User: How does this 67-residue minibinder sit on Haloarcula enoyl-CoA hydratase?

Target: MPAIEVGETFTETRTFRPEDVDQFTALSGDDQPRHTEPDGDGRRMVQGLLTASLLTSIGGDLEVLASRMDLQFQRPVYTGETLVCELTVVSADPHTDGGVALVGDVAVRRVNRDDNSGQADTAAPNSADSAPAGTVVLEATVEGLIRE

Starting binder: GPSVARVTHEDEDGRLVVTVTVEGNRIRVDFVYRIKSPSAWKKFRRLFNLLMIEAFNRLNESLADFQ

Backbone model:
């Protein structure tokens, strides 16, 4: 792989399902009713750390050892919504121990749902609690190290 | 003030301290590593996720609605 460059972007896309929320509830112990009980549209709120797992997935692909994550949760995420996480490299400098010290800016956005899914006979996500398409749901800054 | 949790793992391959600070809708996670050999690198990348999850769980009552 060529060296990581400032301005380079990395993306991860995911739609979380109720089963994913249940699995994360078991893993994390975060079983608050907003995650375990469907709302009026049959949706569950996704745990914030589960949303943030898109960021850690990008970090895993880049083999980054994180030293700091600064997370700012902007809006709720519900099951059935498709999220795109984009990490943009802000700096990539040589580290004293070898490797690259990375700073990344991250935004996770809700995008348009593909209506070709097997759930096409349900109403589009248009509840008052849903973020509009393209809206940032999570912002983050990540610092870490990529070793050779 | 802010809610804070700190989780530490130490073994023959090194040490990792994860500190999670929650203030409103912001969560800051700090990771401090001492990894004794390159062969342990991948292990510690997996461990920071587990320790971060444990630290968040200790702060569960302090999390805002959509955190």
């Amino acid at each position: 792989m060529p060296a990581i460059e400032v301005g380079e972007t990395f993306t991860e896309t995911r739609t979380f399902r109720p089963e994913d929320v249940d699995q994360f509830t078991a893993l994390s112990g975060d079983d608050q009713p907003r995650h375990t009980e469907p709302d009026g549209d049959g949706r569950r709120m996704v745990q914030g750390l589960l949303t943030a797992s898109l960021l850690t997935s990008i970090g895993g692909d880049l083999e980054v050892l994180a030293s700091r994550m600064d997370l700012q949760f902007q809006r709720p995420v519900y099951t059935g919504e498709t999220l795109v996480c984009e990490l943009t490299v802000v700096s990539a400098d040589p580290h004293t121990d070898g490797g690259v010290a990375l700073v990344g800016d991250v935004a996770v956005r809700r995008v348009n749902r593909d209506d070709n899914s097997g759930q096409a006979d349900t109403a589009a996500p248009n509840s008052a609690d849903s973020a509009p398409a393209g809206t940032v749901v999570l912002e983050a800054t990540v610092e870490g190290l990529i070793r050779e | 003030g802010p809610s804070v949790a700190r989780v530490t793992h130490e073994d023959e391959d090194g040490r990792l301290v994860v500190t999670v600070t929650v203030e409103g809708n912001r969560i800051r996670v700090d990771f401090v590593y001492r990894i004794k050999s390159p062969s342990a690198w991948k292990k510690f990348r997996r461990l920071f996720n587990l320790l971060m999850i444990e630290a968040f769980n200790r702060l569960n009552e302090s999390l805002a609605d959509f955190q």

Advisor: Its third strand pairs with target S67, M69 and L71, its helix covers target L49, and its tail rests against target F73. All structures and binding effects here are computed, and none has been tested experimentally. Each candidate is compared with the parent sequence, the best so far, and only improvements carry forward.

User: Binder E54, on the helix, has no steady target contact. With E54K, is binding tightened or loosened?

Advisor: Seemingly neither, in the model. Lysine finds no steady partner either.

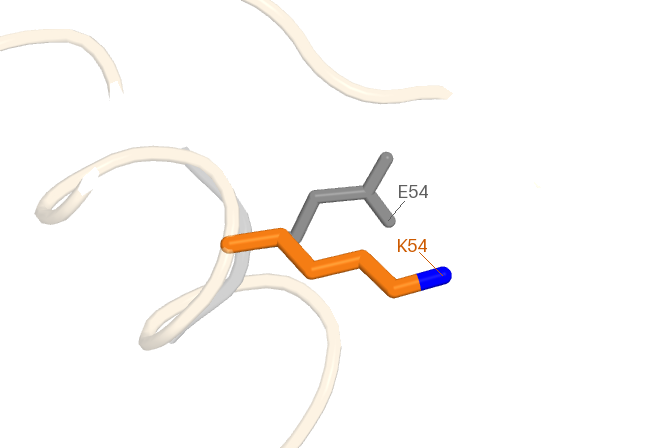
E54K, with no target residue near enough to draw; close-ups show old side chains gray, new ones orange and target residues blue. The close-ups each come from a single predicted structure, whose polar contacts are dashed; some don't hold up in repeat predictions, and the text doesn't count them.

User: Strand residue I27 pairs with target L71 and touches target F73. What does I27E do to binding?

Advisor: It greatly weakens predicted binding. No reliable pose emerges, probably because a charge suits this hydrophobic patch poorly.

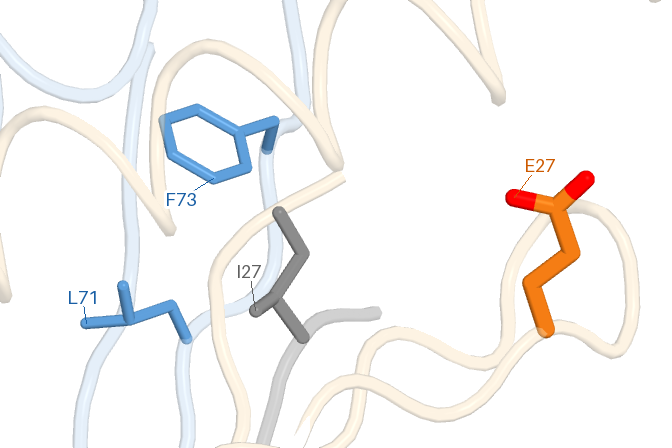
I27E overlaid on the parent pose, beside target L71 and F73.

User: On the strand, R26 salt-bridges target D70, and F31 touches target A66, S67 and M69. Is binding gained or reduced with R26G/F31L?

Advisor: Reduced, as predicted. Glycine loses the bridge, and leucine trades target M69 for L65. Either could be responsible.

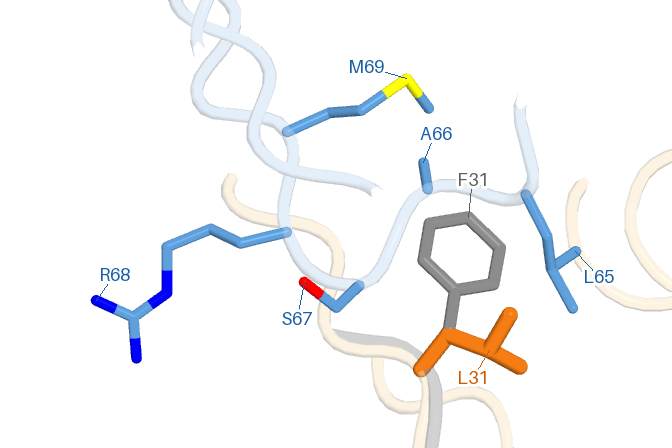
F31L beside target L65 through M69.

User: Terminal Q67 hydrogen-bonds to target G48 and touches target F73. With Q67I, is binding tightened or loosened?

Advisor: Tightened, by the look of the model, so Q67I joins the parent sequence. Its backbone bonds to target H35, and its nonpolar side chain may suit target F73 better.

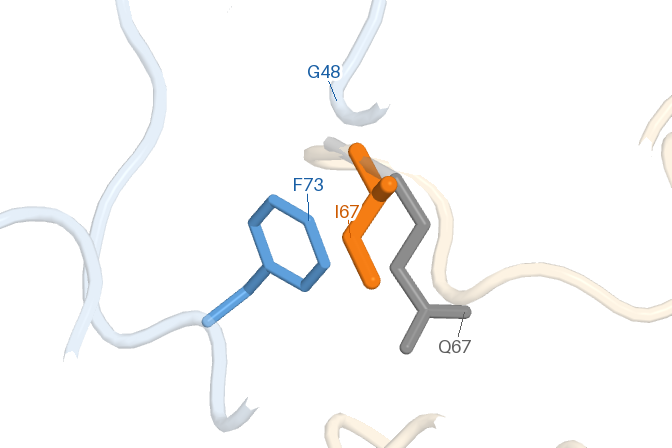
Q67I beside target G48 and F73.

User: Binder R26 bridges to target D70, and helix residue M52 touches target L49 and M69. What does R26L/M52V do?

Advisor: It sharply weakens predicted binding. Valine reaches only target L49, and binder R45 loses its packing. Binder R28 takes over the bridge, apparently without making up for the losses.

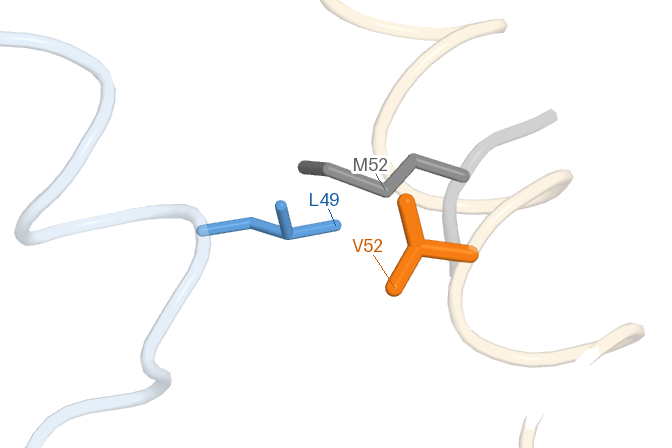
M52V beside target L49, with the old binder overlaid on the new pose.

User: Strand residue V29 pairs with target M69, helix residue F48 grazes target V64 and A66, and loop residue L63 grazes target D30 and R34. Is binding gained or reduced with V29L/F48N/L63R?

Advisor: Neither; the prediction is about unchanged. Leucine nestles against target M69 and L71. Arginine bridges to target D30, but repulsion from target R34 may offset that.

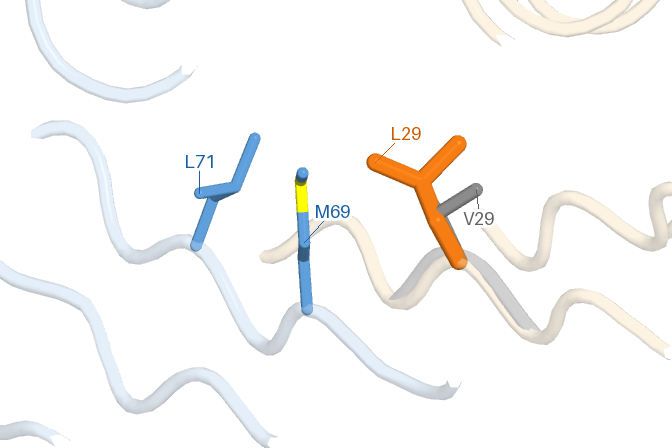
V29L beside target M69 and L71.

User: Binder R28 touches target R68, while the backbones of binder V29 and D65 bond to target M69 and R34, respectively. Does R28L/V29R/D65R tighten or loosen binding?

Advisor: It loosens modelled binding drastically, leaving no dependable pose. A charge beside target M69 is one plausible cause among the three changes.

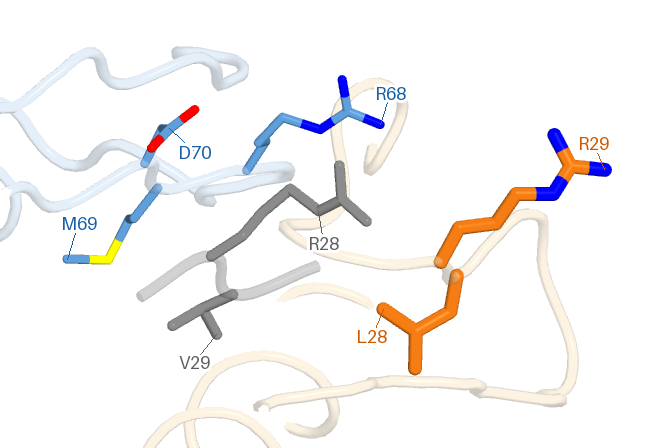
V29R and R28L overlaid on the parent pose, beside target R68, M69 and D70.

User: Loop residue N25 hydrogen-bonds to target F73, and helix residue N57 to target S28. What does N25K/N57S do?

Advisor: Nothing notable; predicted binding holds steady. Lysine keeps the backbone pairing and leans on target F73, while serine only brushes target S28. Neither amide seems essential.

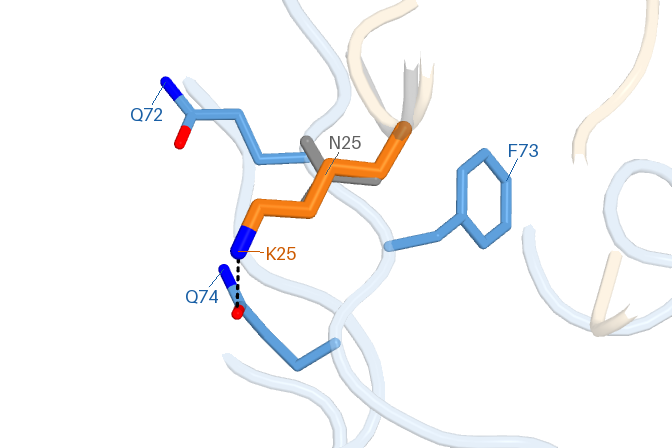
N25K beside target Q72, F73 and Q74.

User: Binder F31 touches target M69, helix residue R45 lies along target E63 to L65, and tail residue F66 covers target F73 to P76. Is binding gained or reduced with F31L/R45E/F66I?

Advisor: Reduced, the model suggests. Glutamate bridges to target R147, but leucine loses target M69 and isoleucine hardly reaches target F73. Lost packing probably outweighs the bridge.

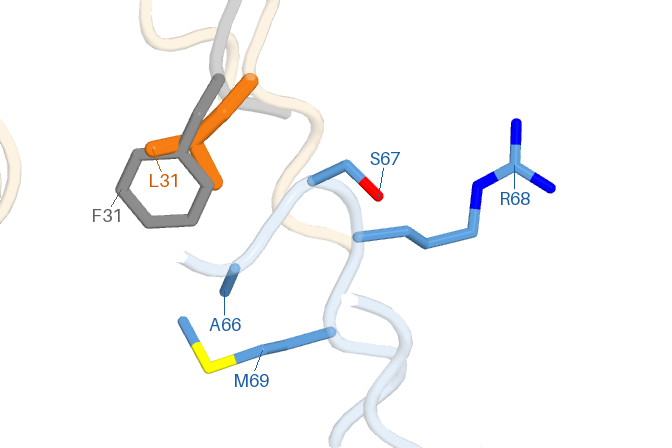
F31L beside target A66 through M69.

User: Binder R28 sits against target R68, and helix residue N60 against target D30. With R28V/N60K, is binding tightened or loosened?

Advisor: Tightened, by prediction, and both changes carry forward. Valine touches target R68 and D70, while lysine bridges to target D31 and bonds to the backbone of target G29. Less repulsion and new attraction could each contribute.

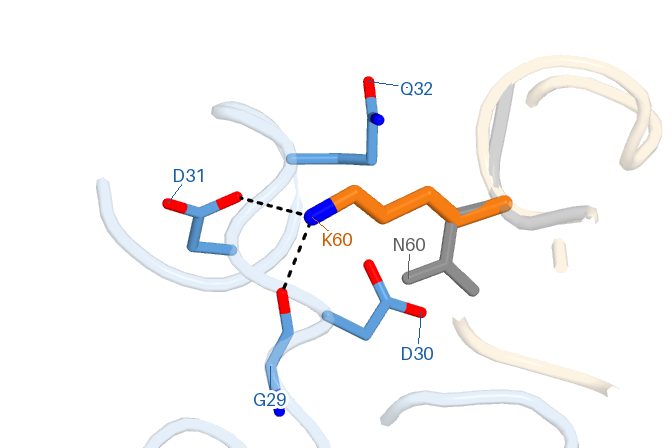
N60K beside target G29 through Q32.

User: Binder I27 touches target F73, helix residue I53 touches target L27, S28 and L49, and binder D65 bonds to target R34. What does I27L/I53L/D65T do?

Advisor: It weakens predicted binding. Binder L27 adds packing with target L71 and threonine keeps the backbone bond, but binder L53 trades target S28 and L49 for F24. Side-chain shape may matter, though no change is isolated.

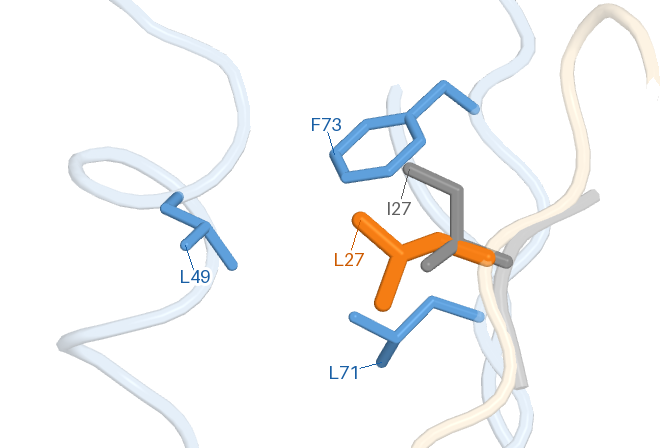
I27L beside target L49, L71 and F73.

User: Binder F48 now touches target L65 and A66, binder I53 meets target L49, and binder I67 meets target F73. Is binding gained or reduced with F48D/I53N/I67W?

Advisor: Reduced, in the model. Tryptophan adds packing with target G48 and L49, but aspartate has no steady partner and asparagine makes only glancing contact. Losing the nonpolar side chain at 53 is a plausible cost.

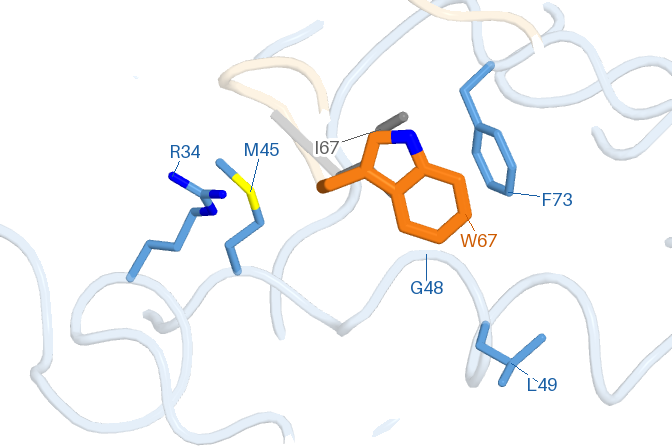
I67W beside target R34, M45, G48, L49 and F73.

User: Helix residue N49 grazes target T56. With N49T, is binding tightened or loosened?

Advisor: Seemingly neither, as modelled. Threonine makes no lasting contact, so this position looks peripheral.

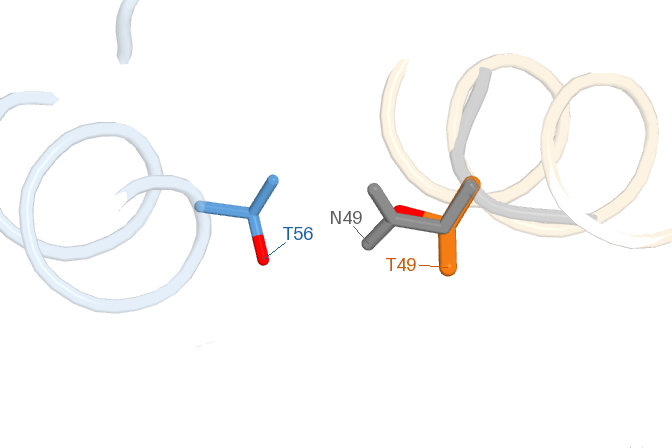
N49T beside target T56.

User: Binder F31 touches target A66, S67 and M69, binder F48 touches target L65 and A66, and helix residue F56 touches target L49. What does F31Q/F48A/F56V do?

Advisor: It strengthens predicted binding, and all three enter the parent sequence. Glutamine keeps the strand pairing and hydrogen-bonds to the backbone of target A66, alanine loses contact, and valine still touches target L49. Binder I27 and V29 gain packing, so the strand may seat better, but no single change can take credit.

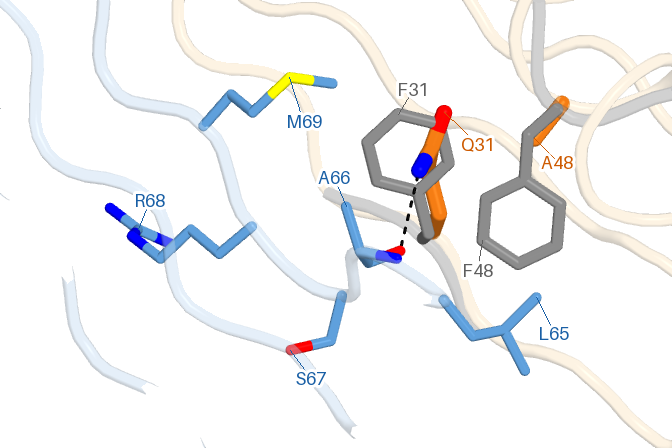
F31Q and F48A beside target L65 through M69.

User: Binder R45 lies along target E63, V64 and L65. Is binding gained or reduced with R45M?

Advisor: Neither; computed binding is about unchanged. Methionine retains target E63 and L65, and binder K42 bridges to that glutamate. The charge at 45 appears dispensable.

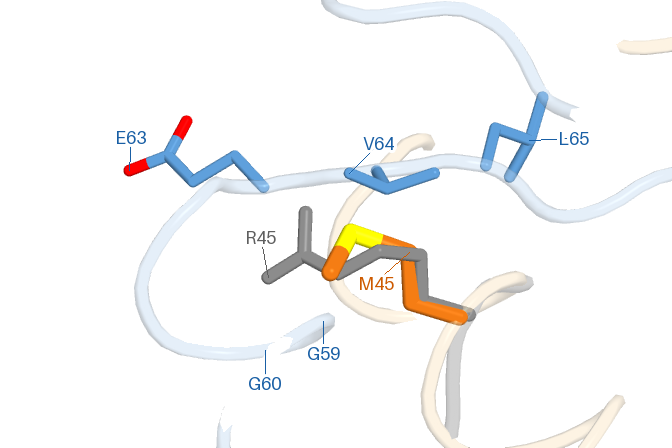
R45M beside target G59, G60 and E63 through L65.

User: Binder V29 pairs with and rests against target M69. With V29I, is binding tightened or loosened?

Advisor: Neither, by the look of the prediction. Isoleucine also reaches target L71, but the extra contact brings no evident benefit.

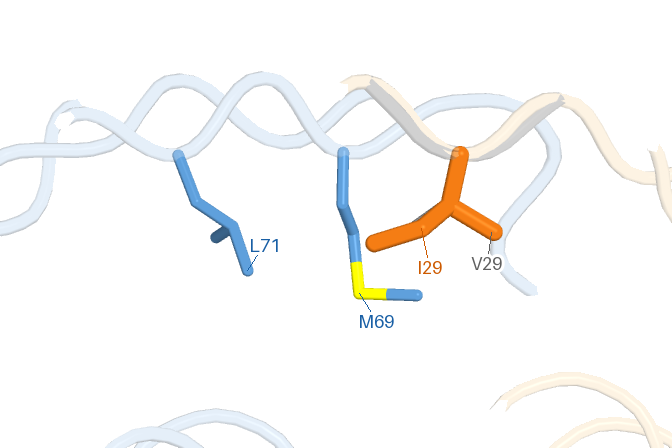
V29I beside target M69 and L71.

User: Binder I27 touches target L71 and F73, binder K60 bridges to target D31, and binder F66 covers target M45 and F73 to P76. What does I27Q/K60M/F66L do?

Advisor: It severely weakens predicted binding, with no trustworthy pose. A polar group at 27, a lost charge and a lost ring could each hurt.

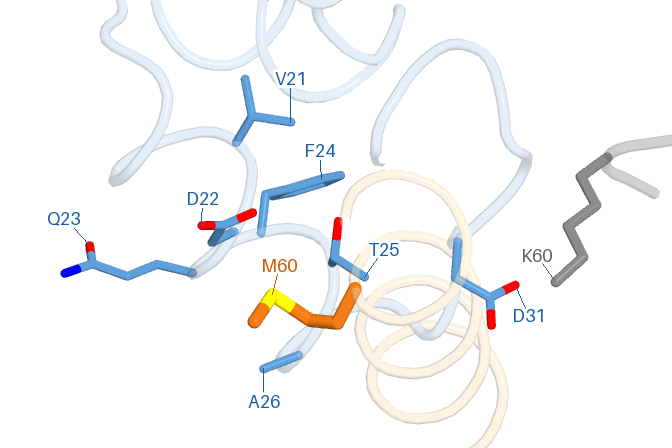
K60M overlaid on the parent pose, with target V21 through A26 and D31.

User: Binder N25 bonds to target F73, while binder R26 and D30 bridge to target D70 and R68, respectively. Is binding gained or reduced with N25G/R26S/D30Q?

Advisor: Greatly reduced, according to the model. The pose is uncertain, but removing both of the strand's salt bridges is a likely cause.

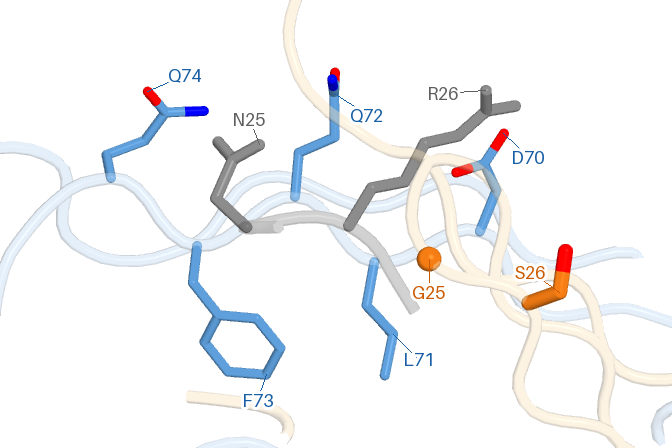
R26S and N25G overlaid on the parent pose, beside target D70 through Q74.

User: Binder R26 meets target D70 and Q72, and helix residue L50 grazes target L27. With R26P/L50R, is binding tightened or loosened?

Advisor: Much loosened, by prediction, and no convincing pose emerges. Proline removes the bridge and may distort the strand, though the new arginine could also contribute.

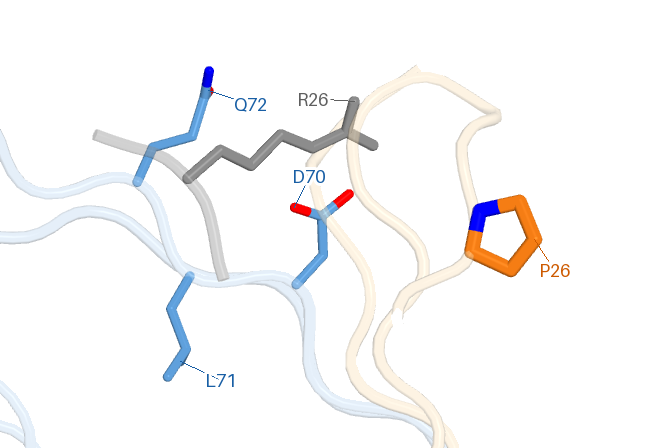
R26P overlaid on the parent pose, beside target D70, L71 and Q72.

User: Which design is best overall?

Advisor: The one carrying R28V/F31Q/F48A/F56V/N60K/Q67I. It is predicted to bind far better than the start, with a confidently modelled interface.

Its sequence: GPSVARVTHEDEDGRLVVTVTVEGNRIVVDQVYRIKSPSAWKKFRRLANLLMIEAVNRLKESLADFI

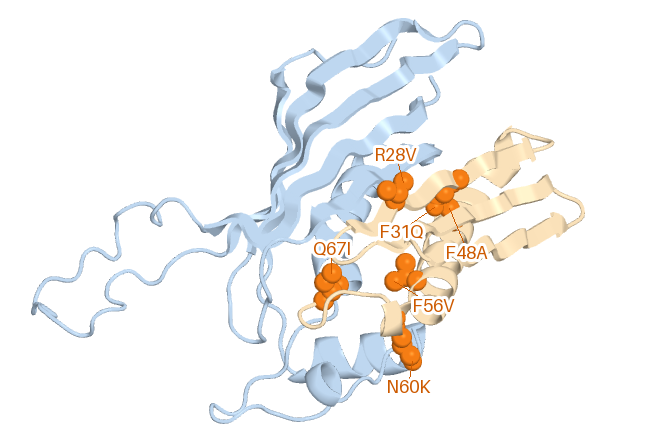
The final complex, with the target pale blue, the binder pale orange and side chains changed from the start as orange spheres.

User: What does this target want from a binder?

Advisor: The predictions favor backbone pairing along target S67 to F73, with isoleucine at binder position 27 and an aliphatic side chain at 29. Binder R26 and D30 complement target D70 and R68. Valine at 28 and glutamine at 31 are favored too, though each arrives alongside other changes.

On the helix, the favored design sets nonpolar M52, I53 and V56 against target L49, and K60 beside target D31. In the tail, aromatic F66 and nonpolar I67 cover target F73. Binder Y33 and W41 touch target L65 but are never varied, while positions 45, 49 and 54 tolerate the single changes tried.

The clearest thing to avoid is a negative charge at binder position 27. Combined changes also argue against replacing R26, shrinking M52 or F66, and placing leucine at 31, a charge at 29 or a polar side chain at 27 or 53.